Interviewer: The target is a phasin domain-containing protein from Hyphomicrobiales.

Target sequence: MEEKINTIKDLNVEDREEVFVDIARVLENTARDAFIEGHRHFAAMSTNMAEAIRINADELARDDLRNAERVLQQATAMIAQFKAAHPYPLVSKSLH

Starting minibinder sequence: SARKIRKAHVYLYLEFFSELQQIHLAIERLEAAGVEPEEAKERKAKAVNEARERVLKKIREVGGEGAEETIRRVNNIVAVLLS

Designer: All structures and outcomes here are predicted rather than measured, and real binding may differ.

Interviewer: The first trial swaps Gln21 to Leu in the binder's first helix. Is that variant a poorer binder than the start?

Designer: No, it is predicted to be a better one. Gln21 rests against the target's Met78 and hydrogen bonds to its Gln81. Leucine gives up that bond but touches both residues, along with target Phe42 and Ala77, so this largely nonpolar patch seems to prefer a hydrophobic partner. A backbone hydrogen bond also appears between binder Val80 and target His41. This variant becomes the baseline.

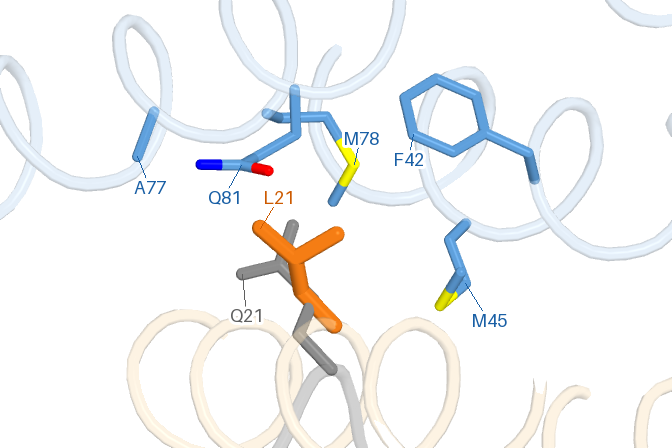
Gln21 to Leu, with the old side chain in gray, the new one in orange, and target Phe42, Met45, Ala77, Met78 and Gln81 in blue. Dashes in these pictures mark polar contacts in a single prediction; the text follows the consensus of the predictions, so the two can differ.

Interviewer: How would you describe the impact of Leu20 to Ile, next door?

Designer: Negligible, the prediction suggests. Leucine only grazes target Met45, while isoleucine sits against it. Binder His24 and Glu28 gain contacts with target His41 and His86, respectively, but binder Tyr13 loses its hydrogen bond to target Asn48. These changes may offset one another, and Leu20 stays.

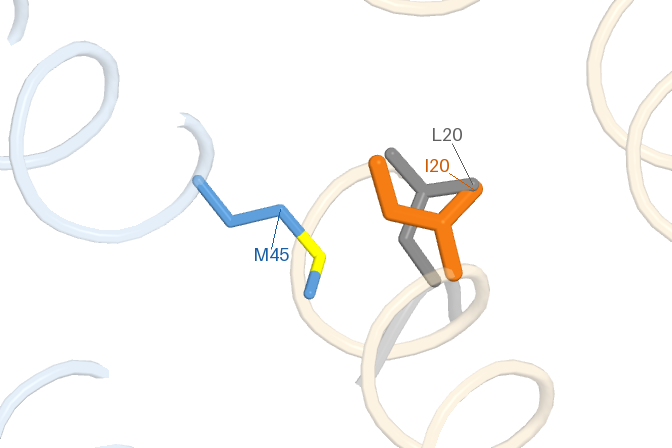
Leu20 to Ile, shown with target Met45.

Interviewer: What would you expect from Phe17 to Gln, also in the first helix?

Designer: Expect roughly unchanged binding. The ring lies against target Met45, Asn48 and Met49, which glutamine hardly reaches. Meanwhile, binder Leu21 and Ile77 pick up target Met45, and binder Gln22 hydrogen bonds to target Gln81, perhaps making up for the missing ring. The swap is not kept.

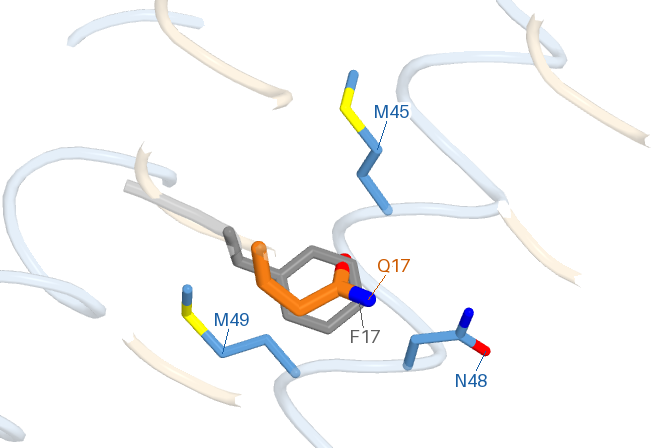
Phe17 to Gln, shown with target Met45, Asn48 and Met49.

Interviewer: Does binding survive Ile77 to Phe, in the binder's third helix, intact?

Designer: No, it is predicted to weaken. Isoleucine touches target Ala44, and phenylalanine reaches Met45 as well. However, binder Leu25 loses contact with target Gln81, and the backbone bond between binder Val80 and target His41 disappears. The bulkier ring may shift how the binder sits, so that a local gain costs contacts elsewhere. Ile77 stays.

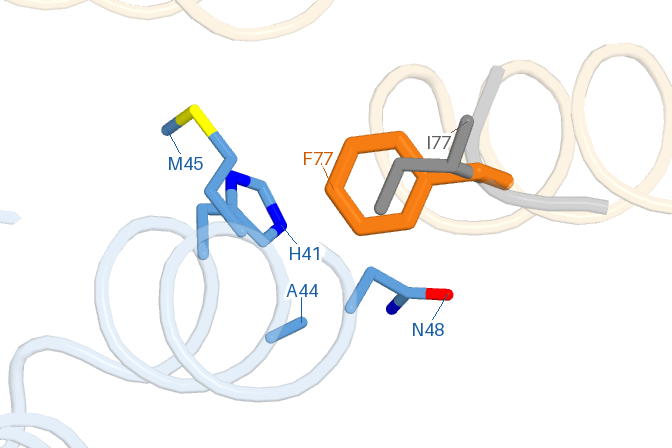
Ile77 to Phe, shown with target His41, Ala44, Met45 and Asn48.

Interviewer: Back in the first helix, does Ser18 to Glu make a poorer binder than the baseline?

Designer: No, an equivalent one, as modelled. Both side chains lie against target Gln74. The added length and negative charge find no new partner, which may be why they make so little difference. The baseline keeps serine.

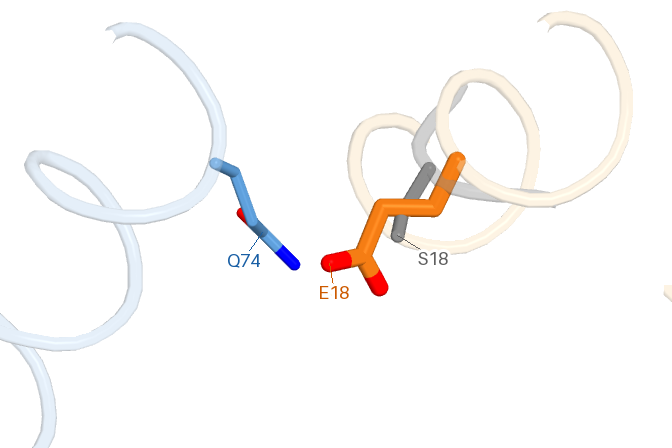
Ser18 to Glu, shown with target Gln74.

Interviewer: What impact does Lys7 to His have, earlier in that helix?

Designer: Most likely a negligible one on predicted binding. Lysine forms a salt bridge with target Asp63. Histidine hydrogen bonds to that residue instead and also touches target Glu59, apparently a fair exchange on this acidic patch. Lys7 remains.

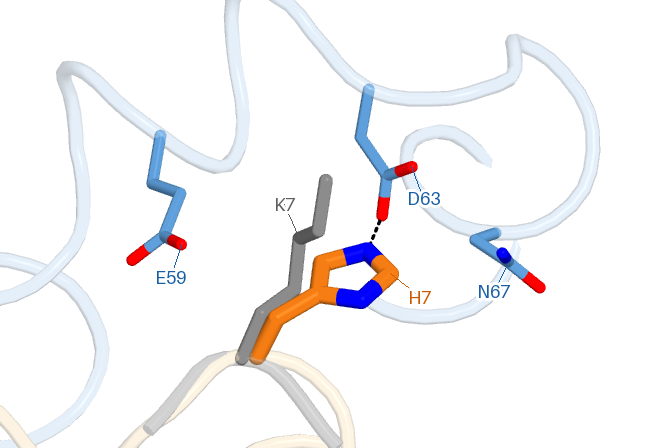
Lys7 to His, shown with target Glu59, Asp63 and Asn67.

Interviewer: What would you expect if Glu15 to Asp were applied to the first helix?

Designer: Expect stronger binding, probably. Glutamate makes a salt bridge with target Arg70. Aspartate, one carbon shorter, preserves it and adds a hydrogen bond to target Gln74, although binder Phe17 loses touch with target Met49. The shorter side chain plausibly holds its carboxylate where it can serve both polar partners. Asp15 joins Leu21 in the baseline.

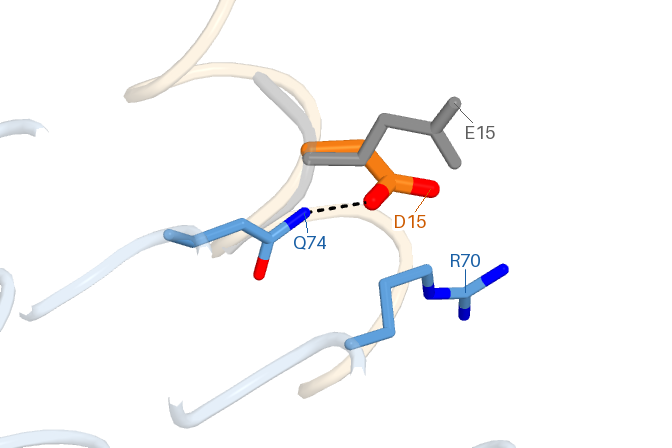
Glu15 to Asp, shown with target Arg70 and Gln74.

Interviewer: Does binding come through Asp15 to Met intact?

Designer: No, predicted binding weakens sharply. Methionine leans on target Gln74 but makes neither the hydrogen bond to it nor the salt bridge to target Arg70. Binder Phe17 regains target Met49, without rescuing the result. The likely cause is the loss of an acidic group suited to this polar, positively charged spot. Asp15 stays.

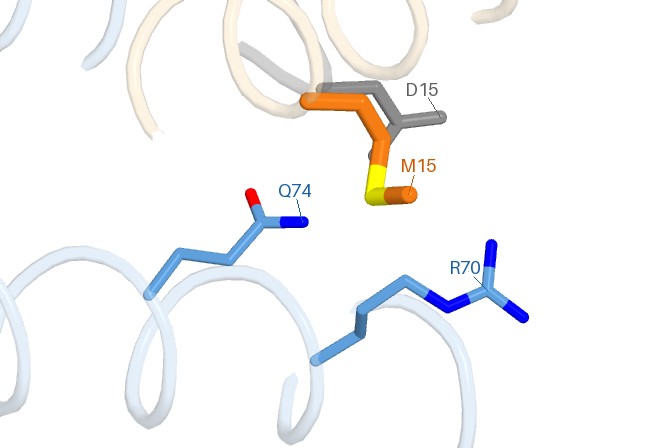
Asp15 to Met, shown with target Arg70 and Gln74.

Interviewer: Is the Phe17 to Leu variant a poorer binder than the baseline?

Designer: No, it is computed to bind better. Phenylalanine contacts target Met45 and Asn48, whereas leucine contacts Asn48 and Met49. Binder Leu21 and Ile77 now meet target Met45, and binder Gln22 hydrogen bonds to target Gln81. Those same gains appear with glutamine at position 17, on an earlier baseline, without a net benefit. Removing the ring may let other residues settle in, with leucine also maintaining close nonpolar contact of its own. Leu17 is carried forward.

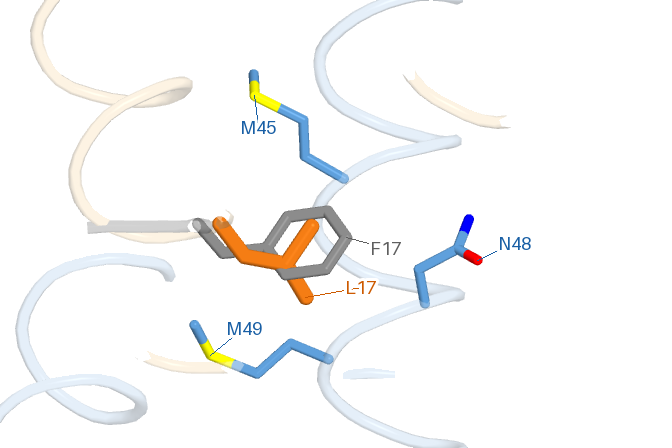
Phe17 to Leu, shown with target Met45, Asn48 and Met49.

Interviewer: How would you describe the effect of Ser18 to His?

Designer: Negligible, going by the prediction. In this baseline, serine only brushes target Met49 and Gln74. Histidine makes fuller contact with Gln74, but covering more of that polar side chain seems to add little. Ser18 stays.

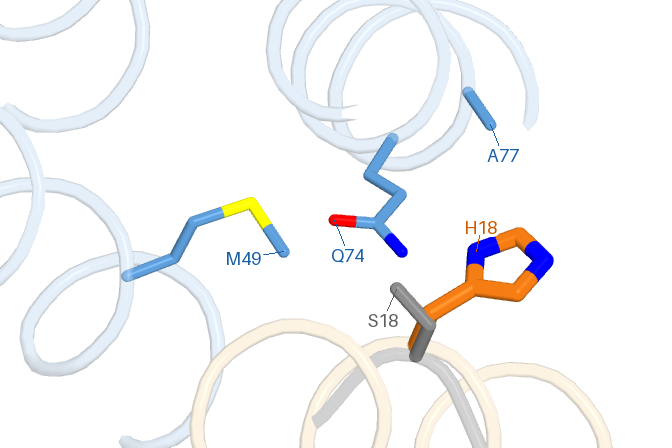
Ser18 to His, shown with target Met49, Gln74 and Ala77.

Interviewer: What should we expect from Tyr11 to Asn, in the same helix?

Designer: Expect about the same binding. Tyrosine spreads across target Leu60, Asp63, Asn67 and Val71, and hydrogen bonds to Asp63. The much smaller asparagine replaces all that with a hydrogen bond to target Asn67. The contacts don't explain why the lost packing costs so little. The baseline keeps Tyr11.

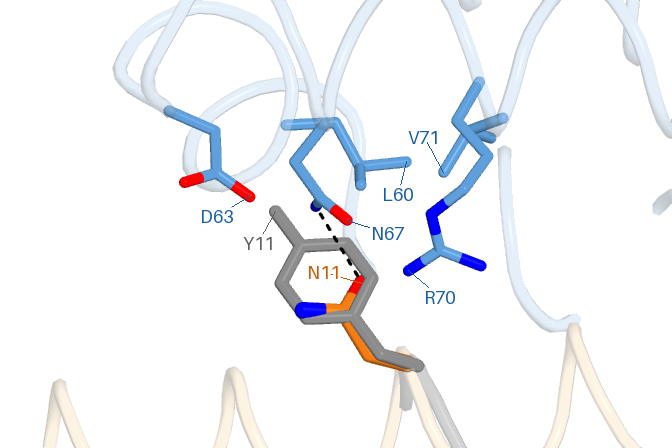
Tyr11 to Asn, shown with target Leu60, Asp63, Asn67, Arg70 and Val71.

Interviewer: Does binding survive Val80 to Glu, in the third helix?

Designer: Yes, it is predicted to remain intact, at much the same strength. The backbone hydrogen bond to target His41 persists, and glutamate adds a salt bridge to target Arg40. Charged groups must shed water to pair up, which may cancel the benefit here. Val80 stays.

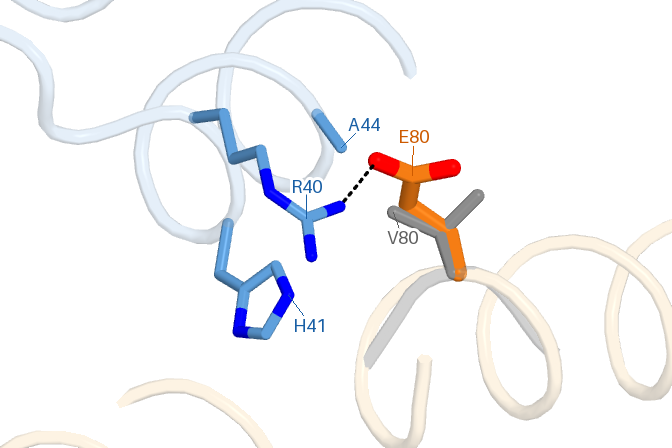
Val80 to Glu, shown with target Arg40, His41 and Ala44.

Interviewer: Does Val80 to His give a poorer binder?

Designer: No, the prediction is for an equivalent one. Histidine adds contact with target Ala44 and retains the bond to target His41. Because that bond uses the backbone, it may matter little whether the side chain is valine, glutamate or histidine. The baseline is unchanged.

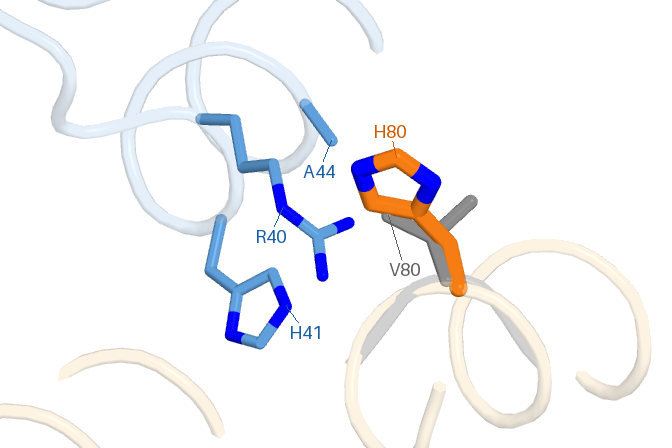
Val80 to His, shown with target Arg40, His41 and Ala44.

Interviewer: What is the impact of Lys7 to Leu?

Designer: Most likely negligible, as computed. Here lysine lies against target Glu59 and Asp63 and forms a salt bridge with the latter. Leucine touches both without any charge. Together with the histidine trial, this suggests the bridge is dispensable. The swap is not adopted.

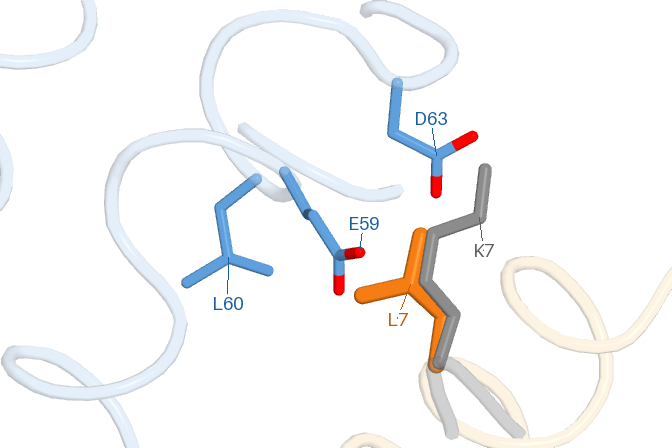
Lys7 to Leu, shown with target Glu59, Leu60 and Asp63.

Interviewer: What would you expect of Tyr11 to Phe?

Designer: Expect little change in binding. Removing the hydroxyl removes the hydrogen bond to target Asp63, while the ring still covers target Leu60, Asp63, Asn67 and Val71. Asparagine also does without that bond, so it probably contributes little. Tyr11 remains.

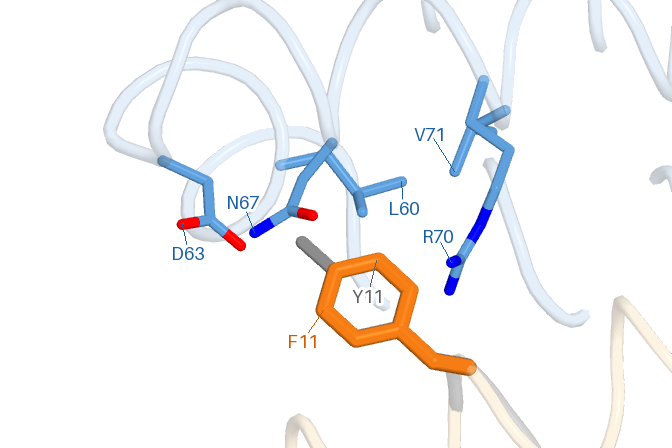
Tyr11 to Phe, shown with target Leu60, Asp63, Asn67, Arg70 and Val71.

Interviewer: Does binding survive Ser18 to Glu, now that the binder carries Asp15 and Leu17?

Designer: Yes, modelled binding is essentially unchanged. Serine's glancing contacts with target Met49 and Gln74 give way to a hydrogen bond to Gln74, and binder His24 gains contact with target His41. The new bond may merely replace one with water. Ser18 stays.

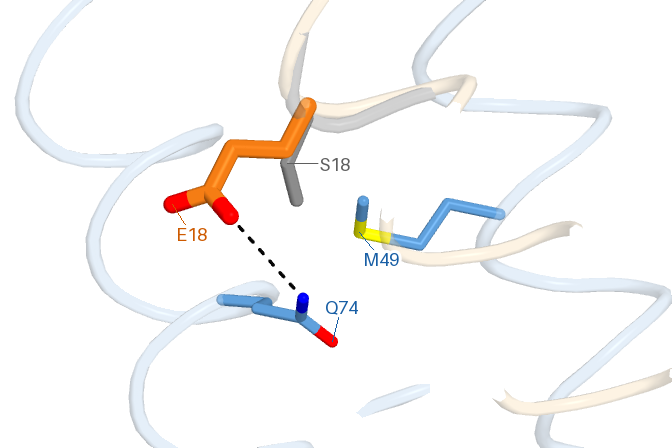
Ser18 to Glu, shown with target Met49 and Gln74.

Interviewer: Which design ranks best overall?

Designer: The one combining Gln21 to Leu, Glu15 to Asp and Phe17 to Leu. It is predicted to bind far better than the start, and its interface is modelled with confidence.

Its sequence: SARKIRKAHVYLYLDFLSELLQIHLAIERLEAAGVEPEEAKERKAKAVNEARERVLKKIREVGGEGAEETIRRVNNIVAVLLS

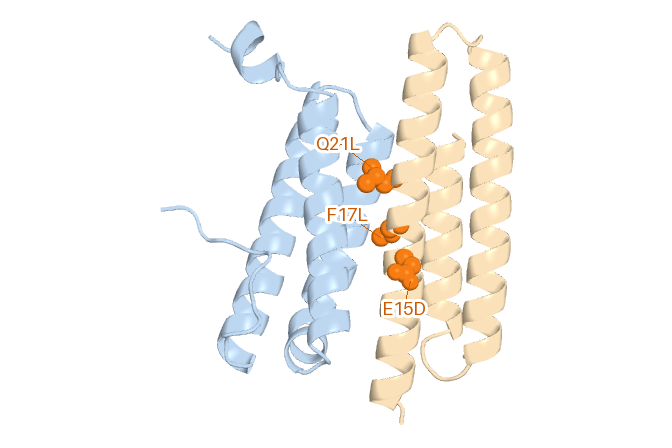
The whole final complex, with the target in pale blue, the binder in pale orange, and side chains that differ from the start as orange spheres.

Interviewer: What does this target want from a binder?

Designer: The predictions favor a first helix that presents medium-sized hydrophobic side chains to the target's methionine-rich surface. Binder Leu21 meets target Phe42, Met45 and Met78, and binder Leu17 meets target Asn48 and Met49. Binder Leu14 continues that stripe over target Met49, Ile53 and Val71, though no trial tests it. Beside the stripe, they favor a short acidic residue at binder position 15, where aspartate engages target Arg70 and Gln74. The third helix adds support through Ile77, Leu81 and the backbone at position 80, around target His41, Ala44 and Met45.

The predictions argue against trading the acid at binder position 15 for a nonpolar residue such as methionine, and they prefer leucine at 17 and isoleucine at 77 to the larger phenylalanine. Binder positions 7, 11, 18, 20 and 80 tolerate the swaps tried without improving, so an extra contact or salt bridge does not by itself mean stronger predicted binding.